Engineer: Which surface does this nanobody cover on its target, a sensory transduction regulator from Granulicatella?

The target sequence is MTAIIEQIDQLFKEKGLPLERRQAPDGNHIYTGVFSKPDAKPISFNIVIQDAEDIADFQIVYGELAYVTDYAKKPAVLEMLNELNMFKTGYYTAVLAGDGEIFAKCVSRIAKENVFPLYEMLVIGSNMSLALLPEIEKALA

The starting binder is QVQLVESGGGLVQAGGSLRLSCAASGSISNVYLMGWYRQAPGKQRELVAAILFDGKIIYADSVKGRFTLSRDNAKNTVYLQMNSLKPEDTAVYYCNVLRSREYWGQGTQVTVSS

Backbone model:
Amino acid sequence: MTAIIEQIDQLFKEKGLPLERRQAPDGNHIYTGVFSKPDAKPISFNIVIQDAEDIADFQIVYGELAYVTDYAKKPAVLEMLNELNMFKTGYYTAVLAGDGEIFAKCVSRIAKENVFPLYEMLVIGSNMSLALLPEIEKALA
Amino acid sequence: QVQLVESGGGLVQAGGSLRLSCAASGSISNVYLMGWYRQAPGKQRELVAAILFDGKIIYADSVKGRFTLSRDNAKNTVYLQMNSLKPEDTAVYYCNVLRSREYWGQGTQVTVSS
């Protein structure tokens, strides 16, 4: 297990994040979790981190923000997502998947000298995803 | 919301072949990974084969050359072609997909008799 992953495990423990980790077939590490707030639906997310010694690529995905079941709404949804991506998603991109799932993703990298930015991106992404829910609901109404 | 349903398992003689299918209720075209794991009684679940987001396919050493993983994105289906089956391949085979979250199928039994 690399120093980067050991540091991330320790950081998540210190922050009280109960994330489950497993190693993917490519050797990369997957963390899964759920972000919950009392008055909002739970938001599932995953983090995939490259198994690297010095600099690791990572992605964070916040999933199932909505499902668009009416195909006729697709053009309006894409325009709404384009606008959200211009002004509201910051480091993340909100995407409409082929089955109608709306999810948000970021891709970046961290170095062994300081893994704290991964935690910062997780905090940012969780807050961003929560803020997107009412915008998405309004656009789908 | 994605459900995975495995099929194609069964009883087969050693040296025979089976083709497993995993039908997903949602799109599999934008996944980080998808593939098959297996679990024999009293053992931990182990990798069989997985296809990654960049198209790379990884096989367990015990199945290389005998098993082939493929996908049909139009049908949202992943296939595992299992040739030259051995009694050691006997297990419950589980489909696994990581997309926005991780999904597992309920499993399909493969039994290889000598």
């Amino acid at each position: 297990m690399t120093a980067i992953i050991e540091q991330i495990d320790q950081l998540f423990k210190e922050k009280g994040l109960p994330l489950e980790r497993r190693q993917a077939p490519d050797g990369n590490h997957i963390y899964t979790g759920v972000f919950s707030k009392p008055d909002a639906k739970p938001i599932s997310f995953n983090i995939v981190i490259q198994d690297a010694e010095d600099i690791a690529d990572f992605q964070i995905v916040y999933g199932e923000l909505a499902y668009v079941t009416d195909y006729a709404k697709k053009p309006a949804v894409l325009e709404m997502l384009n606008e959200l991506n211009m002004f509201k998603t910051g480091y993340y991109t909100a995407v409409l998947a082929g089955d109608g799932e709306i999810f948000a993703k970021c891709v970046s990298r961290i170095a062994k000298e300081n893994v704290f930015p991964l935690y910062e991106m997780l905090v940012i992404g969780s807050n961003m995803s929560l803020a997107l829910l009412p915008e998405i609901e309004k656009a789908l109404a | 919301q994605v459900q995975l349903v495995e099929s194609g398992g069964g009883l087969v003689q050693a040296g025979g072949s089976l083709r497993l299918s995993c039908a997903a209720s949602g799109s599999i075209s934008n996944v980080y990974l998808m593939g098959w794991y297996r679990q024999a009684p009293g053992k931990q679940r182990e990798l069989v084969a997985a296809i990654l987001f960049d198209g790379k396919i990884i096989y367990a050493d015990s199945v290389k050359g005998r098993f082939t993983l493929s996908r049909d994105n139009a049908k949202n289906t992943v296939y595992l072609q299992m040739n030259s089956l051995k009694p050691e391949d006997t297990a419950v085979y589980y489909c696994n997909v990581l997309r926005s979250r991780e999904y597992w199928g309920q499993g399909t039994q493969v039994t290889v008799s000598s």

Analyst: It covers a face of beta strands and the adjoining loops, which carry several acidic side chains. All structures and binding effects discussed here are predictions, not measurements.

Engineer: The first trial changes binder Tyr32 to Leu, Asn96 to Gln and Tyr103 to His. What happens?

Analyst: That is expected to hurt greatly. Originally, Tyr32 hydrogen-bonds to target Asp26 and Asn28, Asn96 to target Arg22, and Tyr103 to target Glu64. The variant cannot be placed reliably, and no single substitution can be blamed.

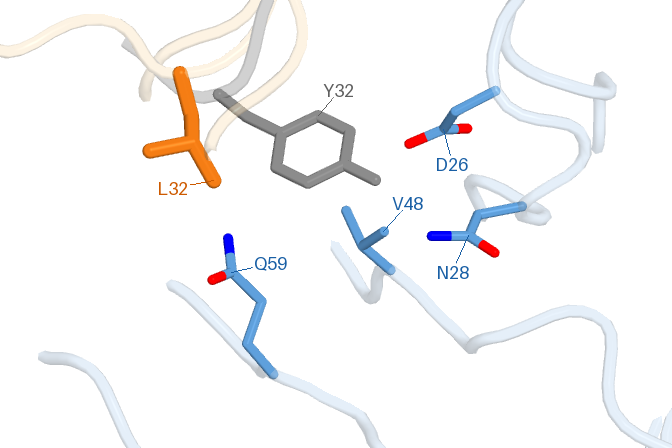
Tyr32 to Leu, overlaid on the earlier pose, with the old side chain gray, the new orange, and target residues including Asp26 and Asn28 blue. Dashes in these pictures mark polar contacts in a single prediction; a bond that most other predictions lack is treated as absent in the text.

Engineer: What about Tyr32 to Phe alone?

Analyst: This too is expected to hurt badly, leaving no dependable binding pose. Phenylalanine keeps the ring but lacks the hydroxyl, suggesting that the hydrogen bonds to target Asp26 and Asn28 matter.

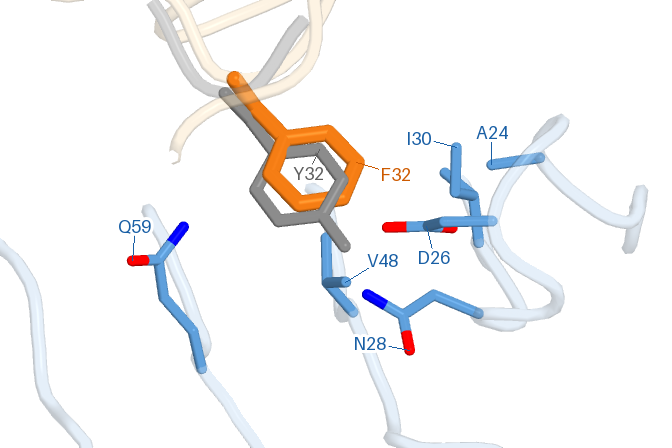
Tyr32 to Phe beside target Asp26, Asn28 and Val48.

Engineer: And Ser27 to Gly, Arg99 to Lys and Ser100 to Thr?

Analyst: Together they are expected to help, and this becomes the current lead. Thr100 trades serine's bonds to target Asn46 and Glu101 for one to Ser44, and adds packing against target Phe45 and Val61, plausibly through its extra methyl. Lys99 keeps target Asn46 and Glu101 as partners, exchanging a salt bridge to Asp99 for a hydrogen bond to Tyr67. Gly27 only grazes target Asp99, which binder Ser29 now engages. The credit cannot be divided.

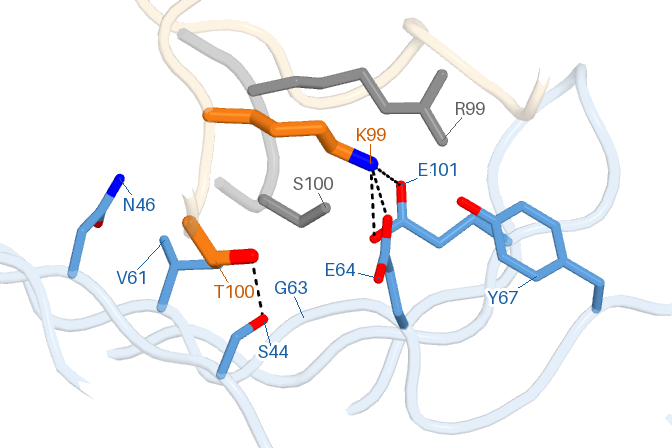
Ser100 to Thr and Arg99 to Lys near target Ser44, Asn46, Val61 and Glu101.

Engineer: On that lead, what does Glu102 to Asp do?

Analyst: It is expected to help, and joins the current lead. Both acids rest against target Arg22 and form a salt bridge with it, while binder Tyr32 gains contact with target Ala24. The shorter side chain may let the binder settle closer.

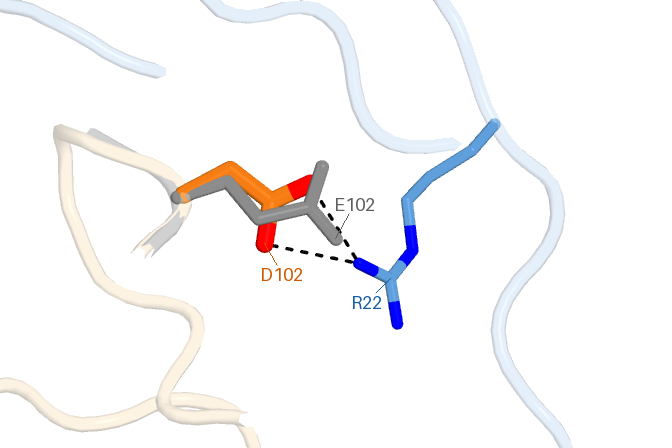
Glu102 to Asp beside target Arg22.

Engineer: How does Tyr32 to Leu fare by itself?

Analyst: It is expected to hurt severely. Leucine reaches target Ile30, Asn46 and Val48 but cannot hydrogen-bond to Asp26 and Asn28. Hydrophobic contact alone appears insufficient.

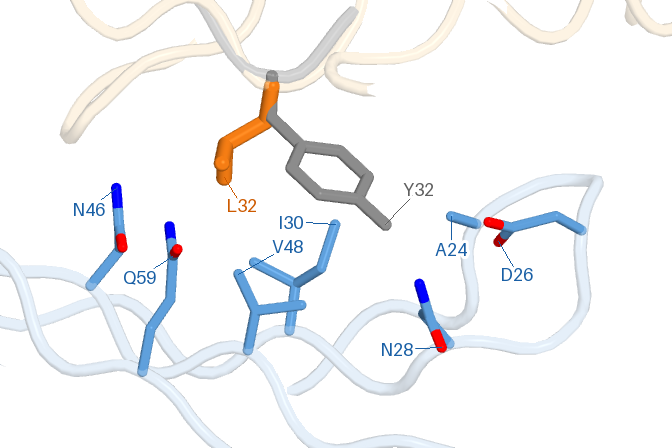
Tyr32 to Leu among target Asp26, Asn28, Ile30 and Val48.

Engineer: Suppose we combine Asn30 to Thr, Tyr32 to Ile and Leu98 to Glu?

Analyst: The combination is expected to hurt greatly, and its pose is uncertain. It removes the tyrosine hydroxyl, alters the residue against target Phe103, and puts a charge where leucine meets target Arg22 and Ile30. Any of these could contribute.

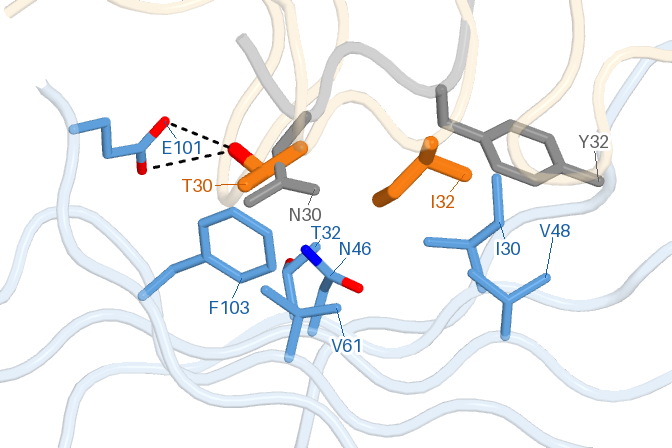
Tyr32 to Ile and Asn30 to Thr near target Ile30, Val48 and Phe103.

Engineer: What about just Asn30 to Ser?

Analyst: Serine is expected to hurt. It stays against target Phe103 and adds a hydrogen bond to target Glu101, but binder Tyr32 and Asp102 lose packing with target Ala24 and Arg22, respectively. Those losses may outweigh the new bond.

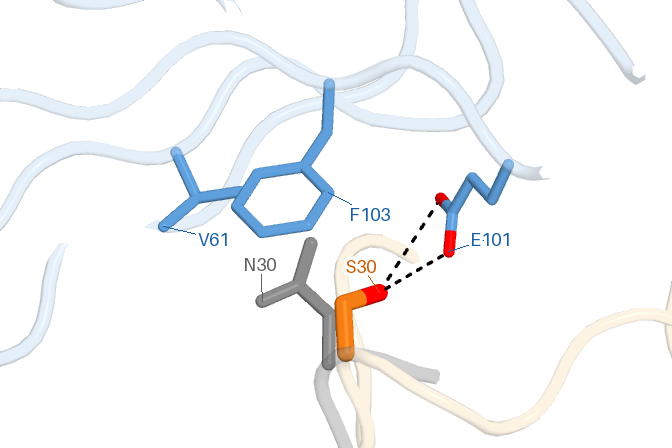
Asn30 to Ser beside target Glu101 and Phe103.

Engineer: And Ile58 to Lys?

Analyst: Little change is expected, so the current lead keeps isoleucine. Lysine retains contact with target Pro25 but loses Asp26, forming no salt bridge despite the opposite charges.

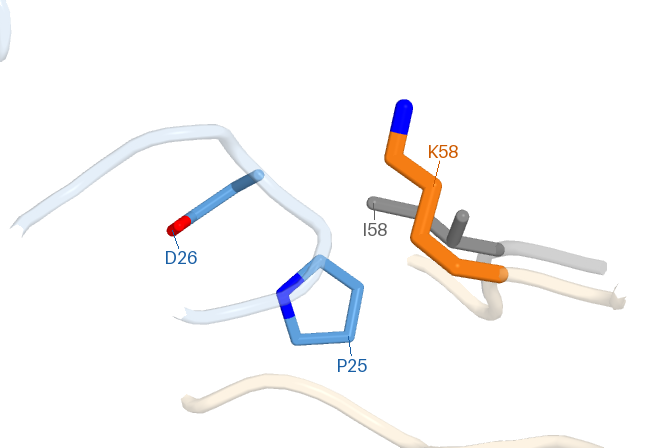
Ile58 to Lys beside target Pro25 and Asp26.

Engineer: What comes of Gly27 to Lys, Leu52 to Asp and Leu98 to Ile?

Analyst: They are expected to hurt considerably. Asp52 loses leucine's contact with target Asp26, perhaps through repulsion, and Ile98 keeps target Ile30 but loses Arg22. Binder Ile28 and Ser29 also lose the hydrogen bonds they make to target Asp99 in the current lead.

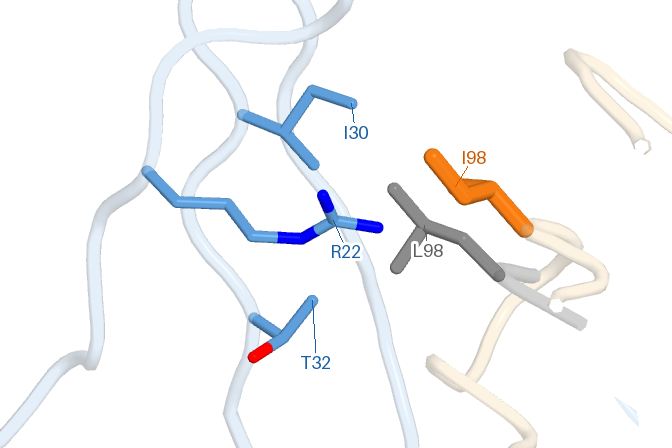
Leu98 to Ile near target Arg22, Ile30 and Thr32.

Engineer: How about Asn30 to Ile, Tyr32 to Ile and Leu98 to Ala?

Analyst: This trial is expected to hurt greatly. Without a trustworthy pose, the cause is an inference: Ile32 cannot make tyrosine's hydrogen bonds, and Ala98 offers less surface to target Arg22 and Ile30.

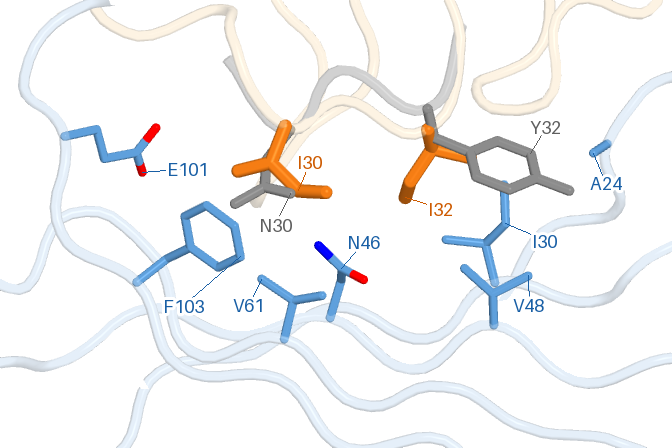
Tyr32 to Ile and Asn30 to Ile near target Ile30, Val48 and Phe103.

Engineer: And Tyr32 to His, Leu52 to Glu and Thr100 to Ser?

Analyst: As a set, they are expected to hurt badly. His32 bonds to target Asp26 but loses Asn28 and tyrosine's packing. Glu52 brings a like charge near that same aspartate. Ser100 regains bonds to target Asn46 and Glu101 while giving up threonine's packing.

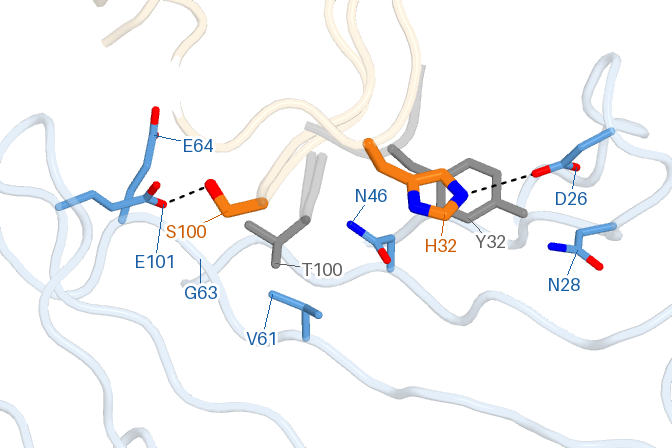
Thr100 to Ser and Tyr32 to His near target Asp26, Asn46 and Glu101, with the old binder overlaid on the new pose.

Engineer: What does Leu33 to His do?

Analyst: Histidine is expected to hurt substantially. It keeps leucine's contact with target Pro25, adds Ala24 and hydrogen-bonds to Arg22. However, binder Asp102 loses its packing against that arginine, and binder Lys99 loses the current lead's salt bridge to target Glu64. The ring may disturb an already favorable arrangement.

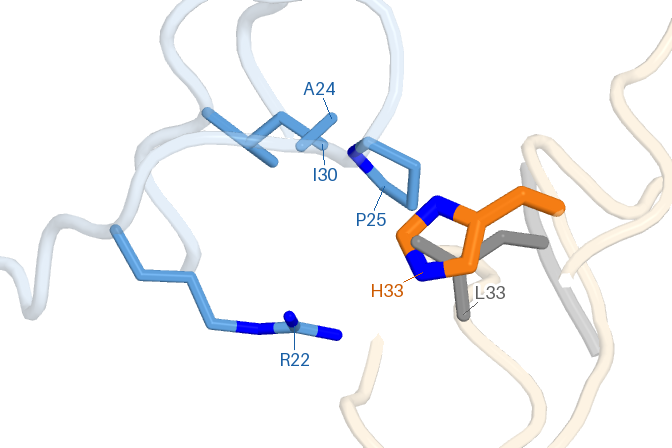
Leu33 to His among target Arg22, Ala24 and Pro25.

Engineer: And Gly27 to Asn?

Analyst: That substitution is expected to hurt greatly. Asparagine makes fuller contact with target Asp99, but binder Ile28 and Ser29 lose their backbone hydrogen bonds to it. Glycine may permit the loop shape those bonds need.

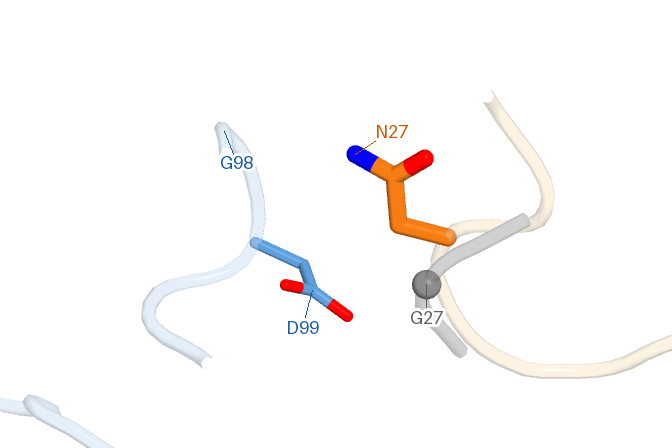
Gly27 to Asn near target Gly98 and Asp99, with the old binder overlaid on the new pose.

Engineer: What about Ser29 to Tyr, Leu98 to His and Lys99 to Asn?

Analyst: These are expected to hurt severely, and no reliable pose emerges. Possible causes include losing serine's bond to target Asp99, leucine's fit against target Ile30, and lysine's salt bridges to target Glu64 and Glu101.

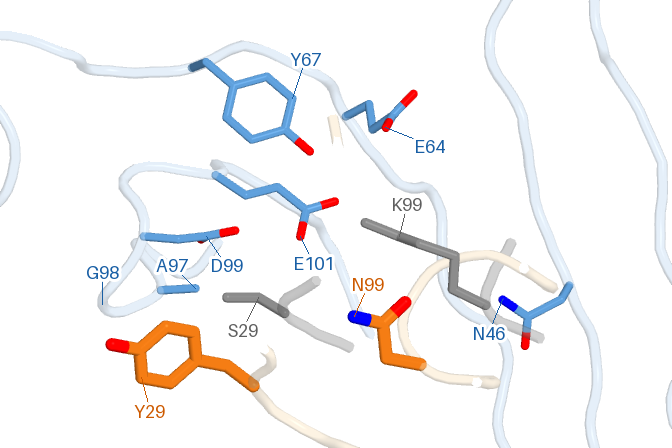
Ser29 to Tyr and Lys99 to Asn near target Glu64, Asp99 and Glu101.

Engineer: How do Asn30 to Gln, Tyr32 to Thr and Tyr103 to His fare?

Analyst: They are expected to hurt a great deal. Gln30 still meets target Phe103, and His103, like tyrosine, only brushes target Glu64. Thr32 bonds to target Asn46 instead of Asp26 and Asn28, making it a plausible cause, though binder Asp54 also comes close to the like-charged target Asp26.

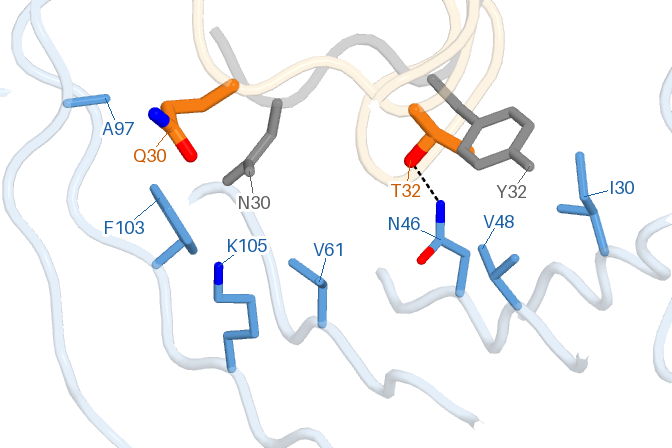
Tyr32 to Thr and Asn30 to Gln near target Ile30, Asn46 and Phe103.

Engineer: And Phe53 to Tyr?

Analyst: It is expected to be roughly neutral, and is not carried forward. Either ring only skims target Asp26, so the hydroxyl probably has little to engage.

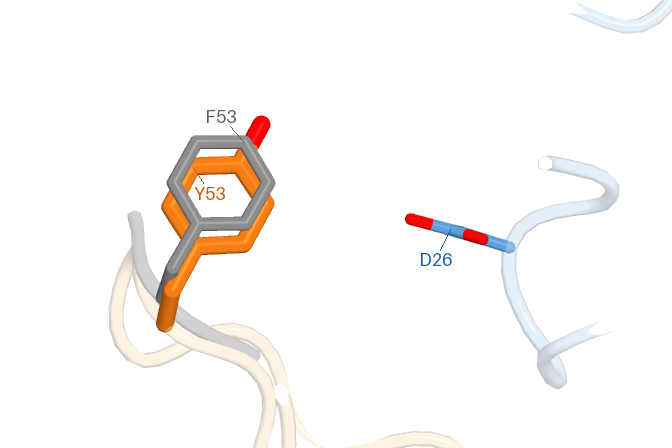
Phe53 to Tyr beside target Asp26.

Engineer: What happens with Ser29 to Lys, Ile58 to Phe and Asp102 to His?

Analyst: The trio is expected to hurt greatly. Lys29 keeps the backbone bond to target Asp99 but loses the side-chain bond, while Phe58 preserves isoleucine's contacts. His102 loses the salt bridge to target Arg22, and binder Tyr37 and Asn96 lose their bonds to it, which may explain much of the damage.

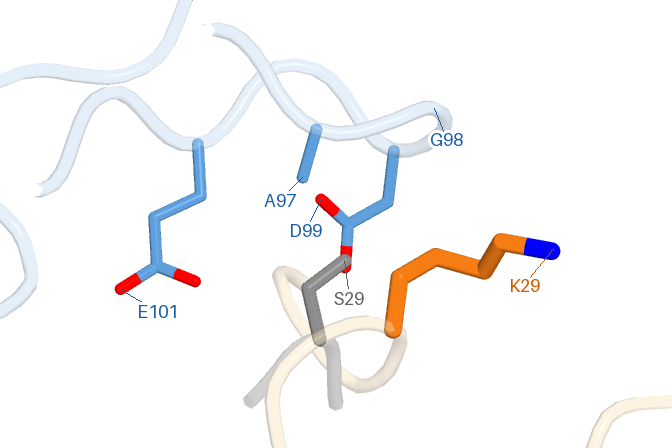
Ser29 to Lys near target Gly98 and Asp99.

Engineer: Which design is best overall?

Analyst: The one carrying Ser27 to Gly, Arg99 to Lys, Ser100 to Thr and Glu102 to Asp. Together these are expected to help greatly over the start, with a confidently predicted interface.

Its sequence is QVQLVESGGGLVQAGGSLRLSCAASGGISNVYLMGWYRQAPGKQRELVAAILFDGKIIYADSVKGRFTLSRDNAKNTVYLQMNSLKPEDTAVYYCNVLKTRDYWGQGTQVTVSS

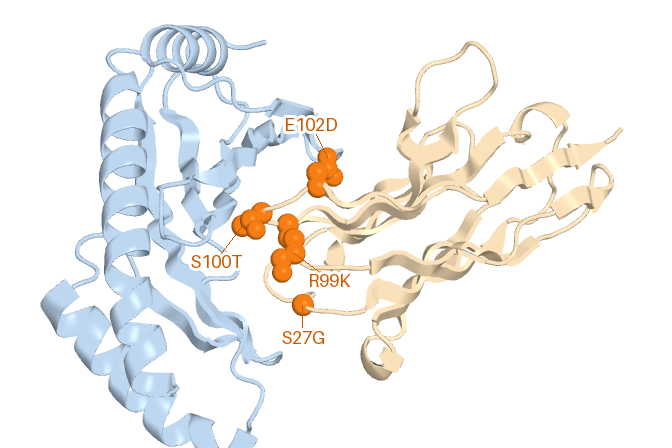
The whole final complex, with the target pale blue, the binder pale orange and the changed side chains as orange spheres.

Engineer: So what does this target want from a binder?

Analyst: The predictions favor tyrosine at binder position 32, packing against target Ile30 and Val48 while bonding to Asp26 and Asn28. Around target Arg22, they favor a short acid at binder position 102, supported by Tyr37, Asn96 and hydrophobic Leu98. Binder Lys99 supplies a positive charge for target Glu64 and Glu101, binder Thr100 combines packing with a hydrogen bond, and binder Gly27 appears to let Ile28 and Ser29 engage target Asp99.

Binder positions 53 and 58 tolerate the single substitutions tried. The predictions argue against replacing binder Tyr32, shortening Asn30 to serine, or introducing asparagine at 27 or histidine at 33. Less certainly, they disfavor an acid at binder position 52, near target Asp26. A new hydrogen bond seems a poor trade when it disrupts established contacts.